# Designing a minibinder against a probable Burkholderiaceae transcription regulator

The binder covers a mostly helical surface of its target, a probable transcription regulator protein from Burkholderiaceae, where nonpolar side chains lie among glutamates and arginines. The binder itself has 72 residues and meets this surface mainly through its third helix.

Target sequence, possibly one domain of the protein: MGARRLRNTRGWKSSKRCTARGPRAGYAGSTMKPSTERSYAQRIARVVEAIVADPGAPHTVESLAAVAHLSPYHFHRIYRALTGESIAATVQRVRLARAAHRLTGASEPVSAVALEVGYDSPQAFARAFRGFAGVSPSAFHARQQSLSSARSGTSVPHVELIELPPIEVVCLRHDGPVATIGQTFRTLMRMLHTGQALPGTPERIGICCGDPEVRDTFRYYAAAAVPPARGLPSGSLEPARIEGGLYARHRLVGPYALIAPTFEALFGGWLPHSSYEPDDRPALERYRSPPSPPQQRDCVTDLLIPIRKD

Starting binder: SEEIEREWAELIRATPRLLADEDVTAEDVRRIIREFQEWDRRFGDRNWVLAAAAETQIRILRFLLRALEAQE

Modelled complex:
Amino acid sequence: MGARRLRNTRGWKSSKRCTARGPRAGYAGSTMKPSTERSYAQRIARVVEAIVADPGAPHTVESLAAVAHLSPYHFHRIYRALTGESIAATVQRVRLARAAHRLTGASEPVSAVALEVGYDSPQAFARAFRGFAGVSPSAFHARQQSLSSARSGTSVPHVELIELPPIEVVCLRHDGPVATIGQTFRTLMRMLHTGQALPGTPERIGICCGDPEVRDTFRYYAAAAVPPARGLPSGSLEPARIEGGLYARHRLVGPYALIAPTFEALFGGWLPHSSYEPDDRPALERYRSPPSPPQQRDCVTDLLIPIRKD
Amino acid sequence: SEEIEREWAELIRATPRLLADEDVTAEDVRRIIREFQEWDRRFGDRNWVLAAAAETQIRILRFLLRALEAQE
């Protein structure tokens, strides 16, 4: 199994989001005693536990302040000081995480999930969920249903063997959840156009380095197939070369949410029954449809796993 | 999933006991943070509600850690 272990959610916990933020001019310079700070930490932890226990409850500043045994005025200031975000932001993040979990099951309509997690309208839910997961709730649900089928079935994607020539690229490391990779590609294209005239829309390639099952080795790069040119914007853009070689290629037609489960089927279904071995080169996502994702069902993505004979 | 929730429950149950101890040190708090981080690495992809809670718990503990370190 190629260890496509729900990489979509791992991105929410990337080092960028776990990096401590510098102090803000709010609560700086506290003179509180450590015993007071331990008491506040315990009280705010209880609030988080209350939200987790029932994310869809009608949580208010007043009700959660009561859980903490604090006045509403002191509660929201203390909450922000300790957590770095508003109580509303925490409630929203937990509600959306619960919704994502519910959408992984063979469950009811998206509108029912929205109500269960505390949203008054499906439209407000869909907007918030897209910000959280990078795709619509319906697309997320479809991807998770496909993943469940791949794990239980022996369905094997169609594979064509190809010999890929070396490809010169310029790439930008993606930091964050898999669902936001499209934003990284948009940033890459903007930086390339600022730096030089391009003779059209370059091919977009996702470069998957490392192994998600091996701790701290997995990295993703958004790449454009262009020769490195003099005058590349300095900083984040890196020239690189995809070495090429033998690949097993599967053409995926459908939402980008299907990419991860299709890789799992290739690594877990096709590869073990093939006469090939995995190779150390990165896996590739070659985006064949237009760069901005319109309707997801028309997306075409070539998925390439590196292989060798032995 | 029983393993995921069981290990979370153990971590959440132990934390208030440790924080109520007036002898808690900065290293004790660092150890609890590492336990939340390790739980998240092992299980965060499989339970996103608890992963969101772990992130918030770590932020709370980091605030306390800074206060303890300032006394050093």
């Amino acid at each position: 199994m190629g260890a496509r272990r729900l990489r979509n959610t791992r991105g929410w916990k990337s080092s960028k989001r776990c990096t401590a933020r510098g102090p803000r001019a709010g609560y700086a310079g506290s003179t509180m005693k450590p015993s007071t700070e331990r008491s506040y930490a315990q009280r705010i932890a209880r609030v988080v536990e209350a939200i987790v226990a029932d994310p869809g409850a009608p949580h208010t500043v007043e009700s959660l302040a009561a859980v903490a045994h604090l006045s509403p005025y002191h509660f929201h200031r203390i909450y922000r000081a300790l957590t770095g975000e508003s109580i509303a932001a925490t409630v929203q993040r937990v509600r959306l995480a619960r919704a994502a979990h519910r959408l992984t099951g063979a469950s009811e309509p998206v509108s029912a999930v929205a109500l269960e997690v505390g949203y008054d309208s499906p439209q407000a839910f869909a907007r918030a969920f897209r910000g959280f997961a990078g795709v619509s709730p319906s697309a997320f649900h479809a991807r998770q249903q496909s993943l469940s089928s791949a794990r239980s079935g022996t369905s094997v994607p169609h594979v064509e063997l190809i010999e890929l020539p070396p490809i010169e690229v310029v790439c930008l490391r993606h930091d964050g959840p898999v669902a936001t990779i499209g934003q990284t590609f948009r940033t890459l294209m903007r930086m390339l156009h600022t730096g030089q005239a391009l003779p059209g829309t370059p091919e977009r390639i996702g470069i998957c380095c490392g192994d998600p099952e091996v701790r701290d080795t997995f990295r993703y790069y958004a790449a454009a197939a262009v020769p490195p040119a003099r005058g590349l914007p300095s900083g984040s853009l890196e020239p690189a070369r995809i070495e090429g070689g033998l690949y097993a290629r599967h053409r995926l037609v459908g939402p980008y949410a299907l990419i991860a489960p299709t890789f799992e089927a290739l690594f877990g279904g096709w590869l073990p029954h093939s006469s090939y071995e995995p190779d150390d080169r990165p896996a590739l996502e070659r985006y064949r449809s237009p760069p901005s994702p319109p309707q997801q069902r028309d997306c075409v993505t070539d998925l390439l796993i590196p292989i060798r004979k032995d | 999933s029983e393993e995921i929730e069981r290990e979370w429950a153990e971590l959440i149950r132990a934390t208030p006991r440790l924080l109520a101890d007036e002898d808690v040190t900065a290293e004790d708090v660092r150890r609890i943070i590492r336990e939340f981080q390790e739980w998240d690495r092992r299980f965060g992809d499989r339970n996103w509600v608890l992963a969101a809670a772990a992130e918030t718990q770590i932020r709370i503990l980091r605030f306390l850690l800074r206060a303890l370190e300032a006394q050093e």

Every structure and every effect on binding described here comes from computation, not from experiment. Each candidate is made from the best design so far, called the parent, and is compared with it.

## 1. Ile12Met

Q: What happens when Ile12Met puts a longer, unbranched side chain in the binder's first helix?

A: The candidate outperforms the starting design in silico and becomes the parent. Methionine rests against target Glu49, as isoleucine did, but the binder settles differently. Its Ile60 gains target Ala45, its Phe63 leaves target Met32 and Ala81, and its Leu64 leaves target Glu37. These exchanges offer no clear explanation for the gain.

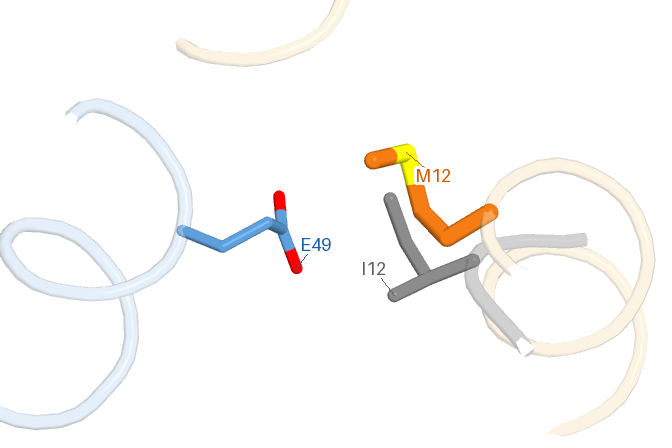
Ile12Met beside target Glu49, with the old side chain in gray, the new one in orange and the target in blue. Here and below, any dashes link polar atoms that lie close in one sampled model; the discussion ignores those that don't recur across predictions.

## 2. Thr56Ile

Q: Thr56Ile removes a hydroxyl from the binder's third helix. How does the candidate fare?

A: It outperforms the parent in silico, and Ile56 is carried forward. Threonine touched target Val48 and Thr83 and hydrogen-bonded to target Arg93. Isoleucine gives up that bond, keeps both packing partners and also reaches target Thr90, while binder Leu64 regains target Glu37. Nonpolar packing seems to be worth more here than the hydrogen bond.

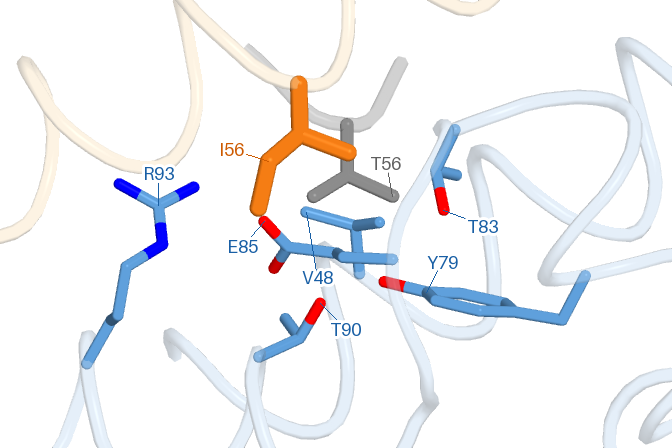
Thr56Ile among target Val48, Thr83, Thr90 and Arg93.

## 3. Ile56Glu

Q: What does a negative charge do at the same position, through Ile56Glu?

A: This candidate underperforms severely in silico, so Ile56 stays. The prediction yields no reliable placement of the binder, leaving no new contacts to examine. Although target Arg93 is nearby, burying a carboxylate against target Val48, Thr83 and Thr90 probably costs too much in lost hydration.

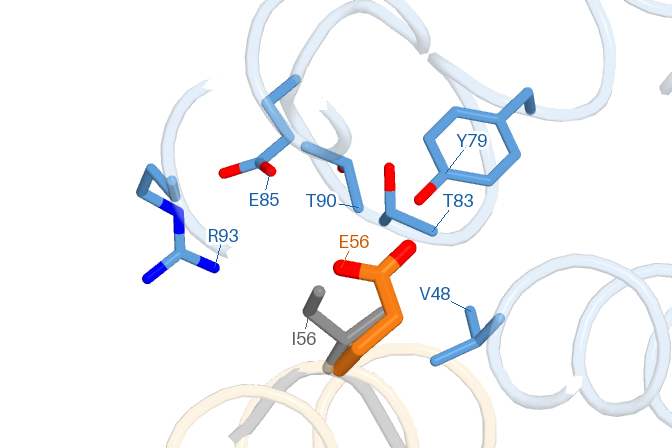
Ile56Glu laid onto the parent's pose, near target Val48, Thr83, Thr90 and Arg93.

## 4. Arg41Trp

Q: Arg41Trp brings a large aromatic ring to the binder's second helix. What follows?

A: The candidate matches the parent in silico and is not kept. Arginine had no stable partner, whereas tryptophan lies against target His174, Gly176, Val178 and Phe218. Binder Asp40 also picks up target Pro177, while binder Ile60 loses target Ala45. Touching an additional patch does not necessarily improve predicted binding.

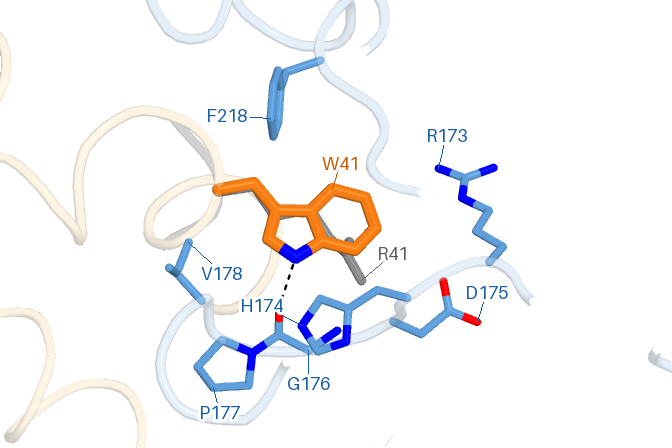
Arg41Trp near target His174, Gly176, Val178 and Phe218, with the parent laid onto the new pose.

## 5. Arg46Asn

Q: How does the second helix take Arg46Asn, a change to a shorter, neutral side chain?

A: Performance in silico is essentially unchanged, and the parent stands. Arginine only grazed target H​is101, and asparagine makes no lasting contact, so there was apparently little to lose.

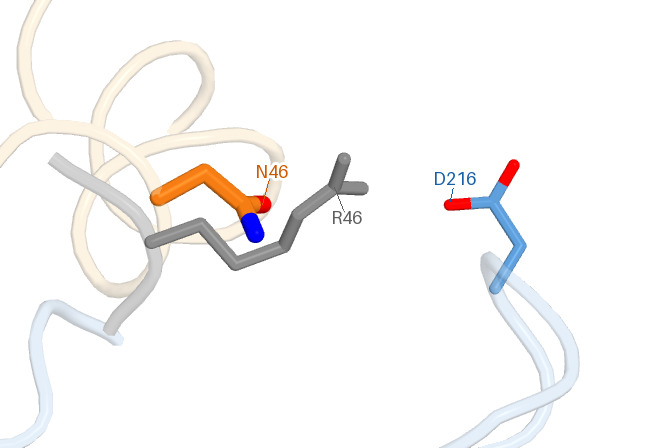
Arg46Asn shown with target Asp216.

## 6. Asp40Arg

Q: Asp40Arg reverses a charge in the second helix. What is the effect?

A: The two designs are about level in silico, and Asp40 remains. Neither side chain engages the target steadily, which may be why the charge matters so little. Binder Ile60 again slips away from target Ala45 without evident cost.

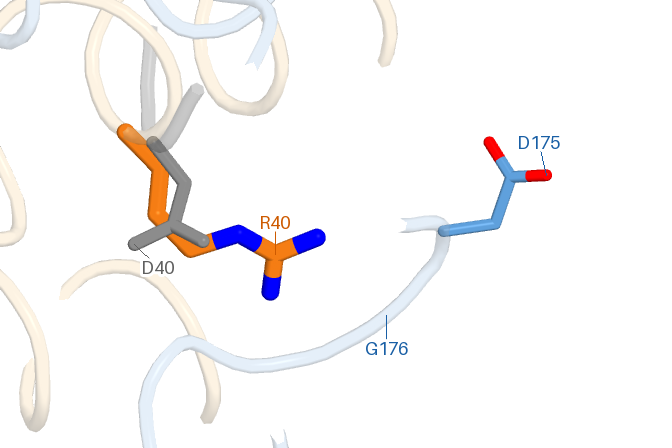
Asp40Arg shown with target Asp175 and Gly176.

## 7. Val24Ile and Ile56Thr

Q: What results from pairing Val24Ile, in a binder loop, with Ile56Thr in the third helix?

A: The pair underperforms by a wide margin in silico and is discarded. Either residue at binder position 24 merely brushes target Arg38. Thr56 recovers its hydrogen bond to target Arg93 but loses target Thr90. Candidate 2 suggests that this reversal contributes to the drop, though Val24Ile is never tested alone and may share responsibility.

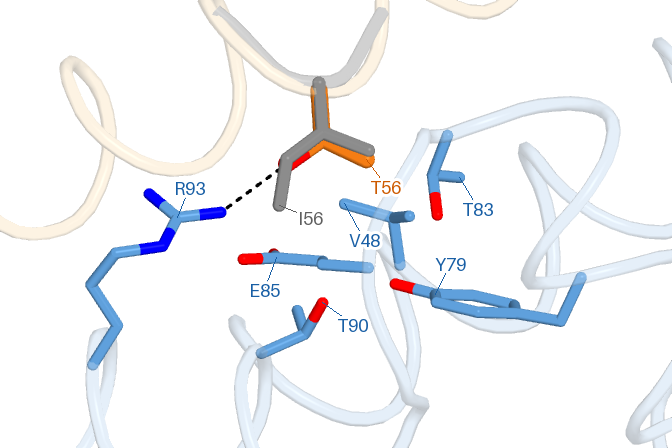
Ile56Thr among target Val48, Thr83, Thr90 and Arg93, with the parent superposed on the new pose.

## 8. Ala51Thr

Q: Ala51Thr adds a small polar branch to the third helix. How does it compare?

A: It performs much like the parent in silico and is not adopted. Alanine had no consistent contact, and threonine only just reaches target Pro177. The position appears to lie outside the closely packed interface.

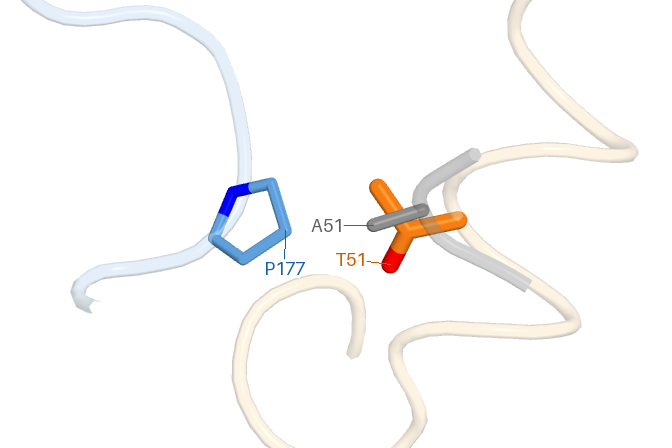
Ala51Thr beside target Pro177.

## 9. Ala52Trp

Q: One residue further along, what comes of Ala52Trp?

A: In silico, the candidate greatly underperforms the parent, which keeps Ala52. Alanine lightly touched target Arg93 and Val94. Tryptophan presses against that arginine, and the binder shifts. Its Glu55 loses a salt bridge to target Arg93, its Ile56 leaves target Thr90, and its Leu19 loses a backbone hydrogen bond to target Arg38. The ring probably needs more room than this spot offers, so even distant contacts are disturbed.

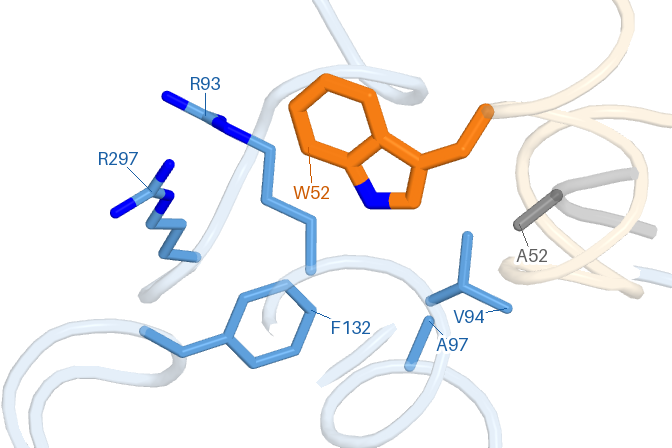
Ala52Trp near target Arg93, Val94 and Ala97.

## 10. Met12Lys and Glu72Trp

Q: Met12Lys adds a charge to the first helix, and Glu72Trp changes the binder's terminal residue. What do they do together?

A: They underperform in silico, and neither is retained. Lysine keeps methionine's contact with target Glu49 and adds a salt bridge to it, while binder position 72 has no steady partner before or after. However, binder Gln57 and Ile60 both lose target Ala45, and binder Arg42 approaches the like-charged target Arg215. These changes may outweigh the salt bridge, but the two mutations' effects cannot be separated.

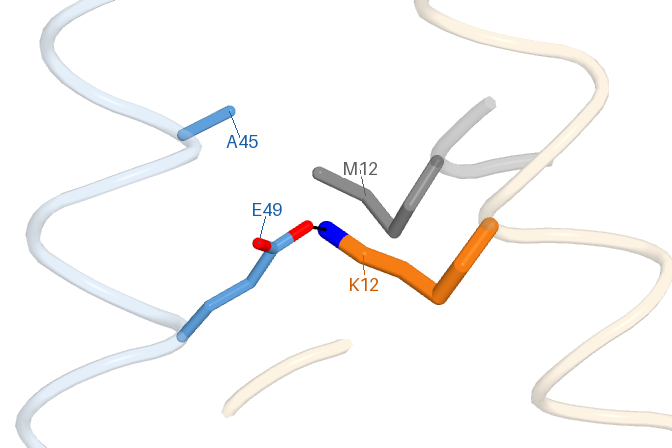
Met12Lys with target Ala45 and Glu49.

## 11. Glu69Gln

Q: What happens when Glu69Gln removes a charge near the end of the third helix?

A: The result in silico is a near tie, so the parent is unchanged. Glutamate had no regular partner, while glutamine hydrogen-bonds to target Ser15, and binder Ile60 loses target Ala45. A peripheral hydrogen bond may add little because water can satisfy the same groups.

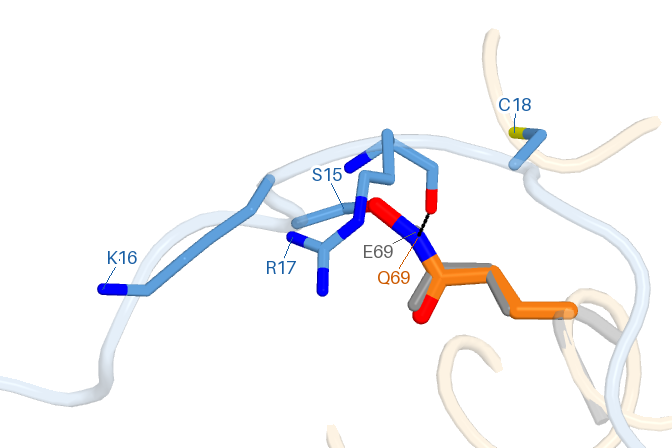
Glu69Gln near target Ser15, Lys16, Arg17 and Cys18, with the parent laid onto the new pose.

## 12. Ala53Ile

Q: Ala53Ile enlarges a nonpolar side chain in the third helix. How does the binder respond?

A: It underperforms sharply in silico, and Ala53 is kept. Alanine sat just within reach of target Val48 and Val52, and with isoleucine no dependable complex is predicted. Those valines would suit a hydrophobic partner, so the likely obstacle is a lack of space.

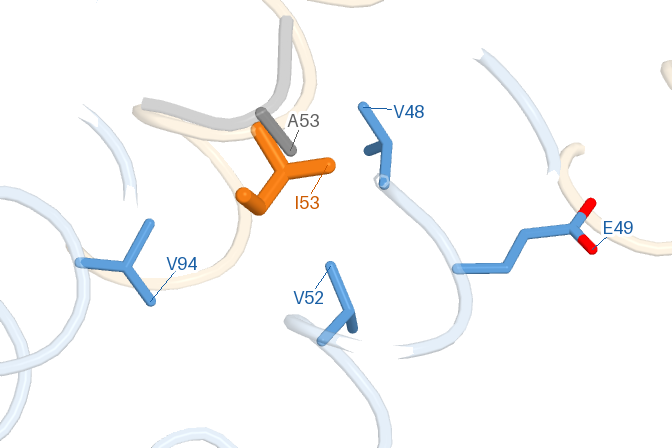
Ala53Ile among target Val48, Glu49, Val52 and Val94.

## 13. Glu55Ile

Q: What does Glu55Ile, exchanging charge for hydrophobic bulk, do in the third helix?

A: It makes no appreciable difference in silico and is set aside. Glutamate's salt bridge to target Arg93 disappears, isoleucine finds no stable contact, and binder Ile60 loses target Ala45. The bridge seems dispensable, so its loss alone is unlikely to explain candidate 9.

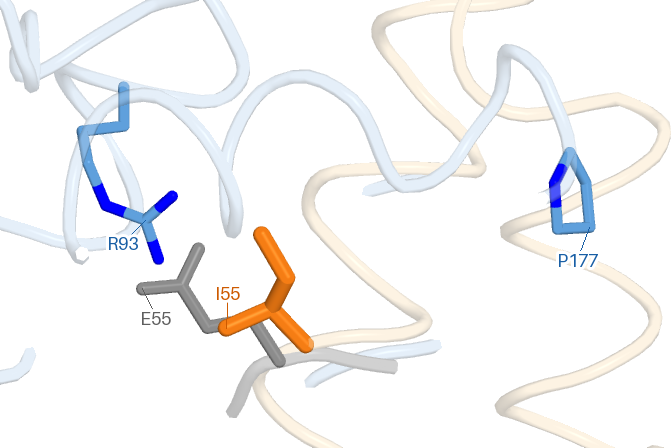
Glu55Ile with target Arg93 and Pro177.

## 14. Asp23Glu

Q: Asp23Glu lengthens an acidic side chain in a binder loop. What is the outcome?

A: The candidate keeps pace with the parent in silico without replacing it. The pose moves, but neither residue holds a contact with the target, which fits the neutral result.

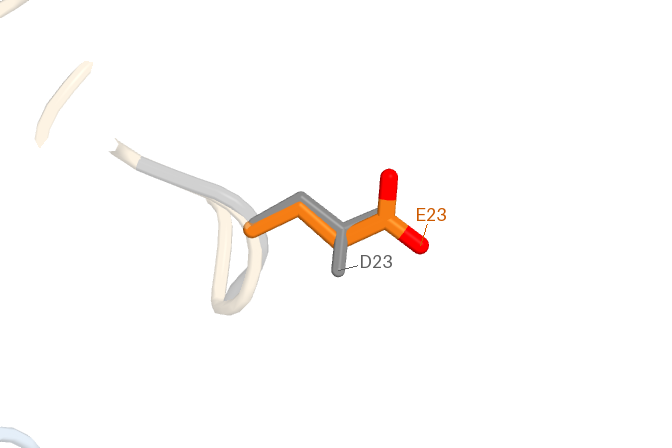
Asp23Glu with the parent laid onto the new pose and no target residue close enough to draw.

## 15. Asp45Ser and Gln57Tyr

Q: How do Asp45Ser in the second helix and Gln57Tyr in the third fare together?

A: They strongly outperform the parent in silico, and both are carried forward. Binder Ser45 skims target Glu264, where aspartate had no steady contact. Binder Tyr57 keeps glutamine's packing against target Ala45, hydrogen-bonds to that residue's backbone and extends to target Val48. Meanwhile, binder Met12, Val49 and Ile60 lose target Glu49, Val52 and Ala45, respectively. Tyrosine's combination of ring and hydroxyl plausibly helps, but so might removing a negative charge near target Glu264. Neither mutation is tested alone.

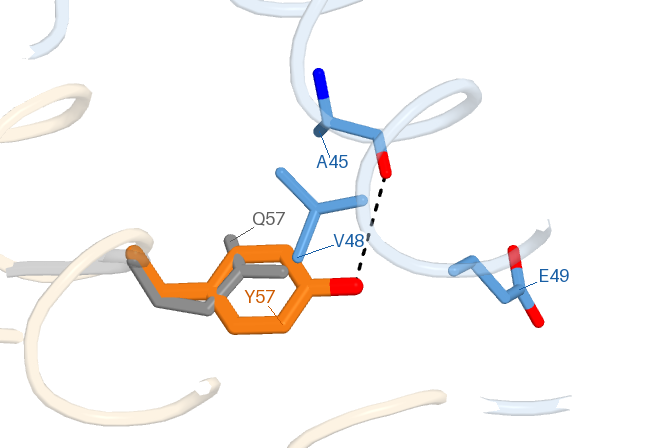
Gln57Tyr beside target Ala45, Val48 and Glu49, with the parent superposed on the new pose.

## What this target wants from a binder

Candidate 15 is the best design overall. It carries Ile12Met, Asp45Ser, Thr56Ile and Gln57Tyr, far outperforms the start in silico and has a confidently predicted interface.

Final binder: SEEIEREWAELMRATPRLLADEDVTAEDVRRIIREFQEWDRRFGSRNWVLAAAAEIYIRILRFLLRALEAQE

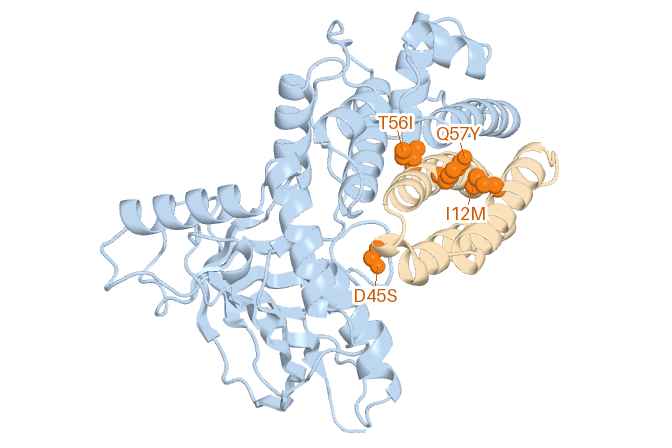
The whole final complex, with the target in pale blue, the binder in pale orange and side chains that differ from the start as orange spheres.

The predictions favor a helix with a largely nonpolar face. At its center, binder position 56 does best with isoleucine, among the residues tried, against target Val48, Thr83 and Thr90. Binder Tyr57, favored together with Ser45, adds packing and a hydrogen bond to the target backbone. Methionine is preferred to isoleucine at binder position 12, for unclear reasons.

Several untested positions complete the modelled interface. Binder Trp48 and Val49 cover the target patch around Ala97, Ala100 and Phe140. Binder Ile60, Phe63 and Leu64 cover target Glu37, Arg38, Ala41, Ile44 and Leu82. Binder Arg59 pairs with target Glu85, and the binder backbone at Leu19 and Ala20 hydrogen-bonds to target Arg38.

The predictions argue against a negative charge at binder position 56 and against bulk at positions 52 and 53, where alanine fits. New peripheral contacts bring little computed benefit, so the favored binder is one that fits the central surface closely without crowding it.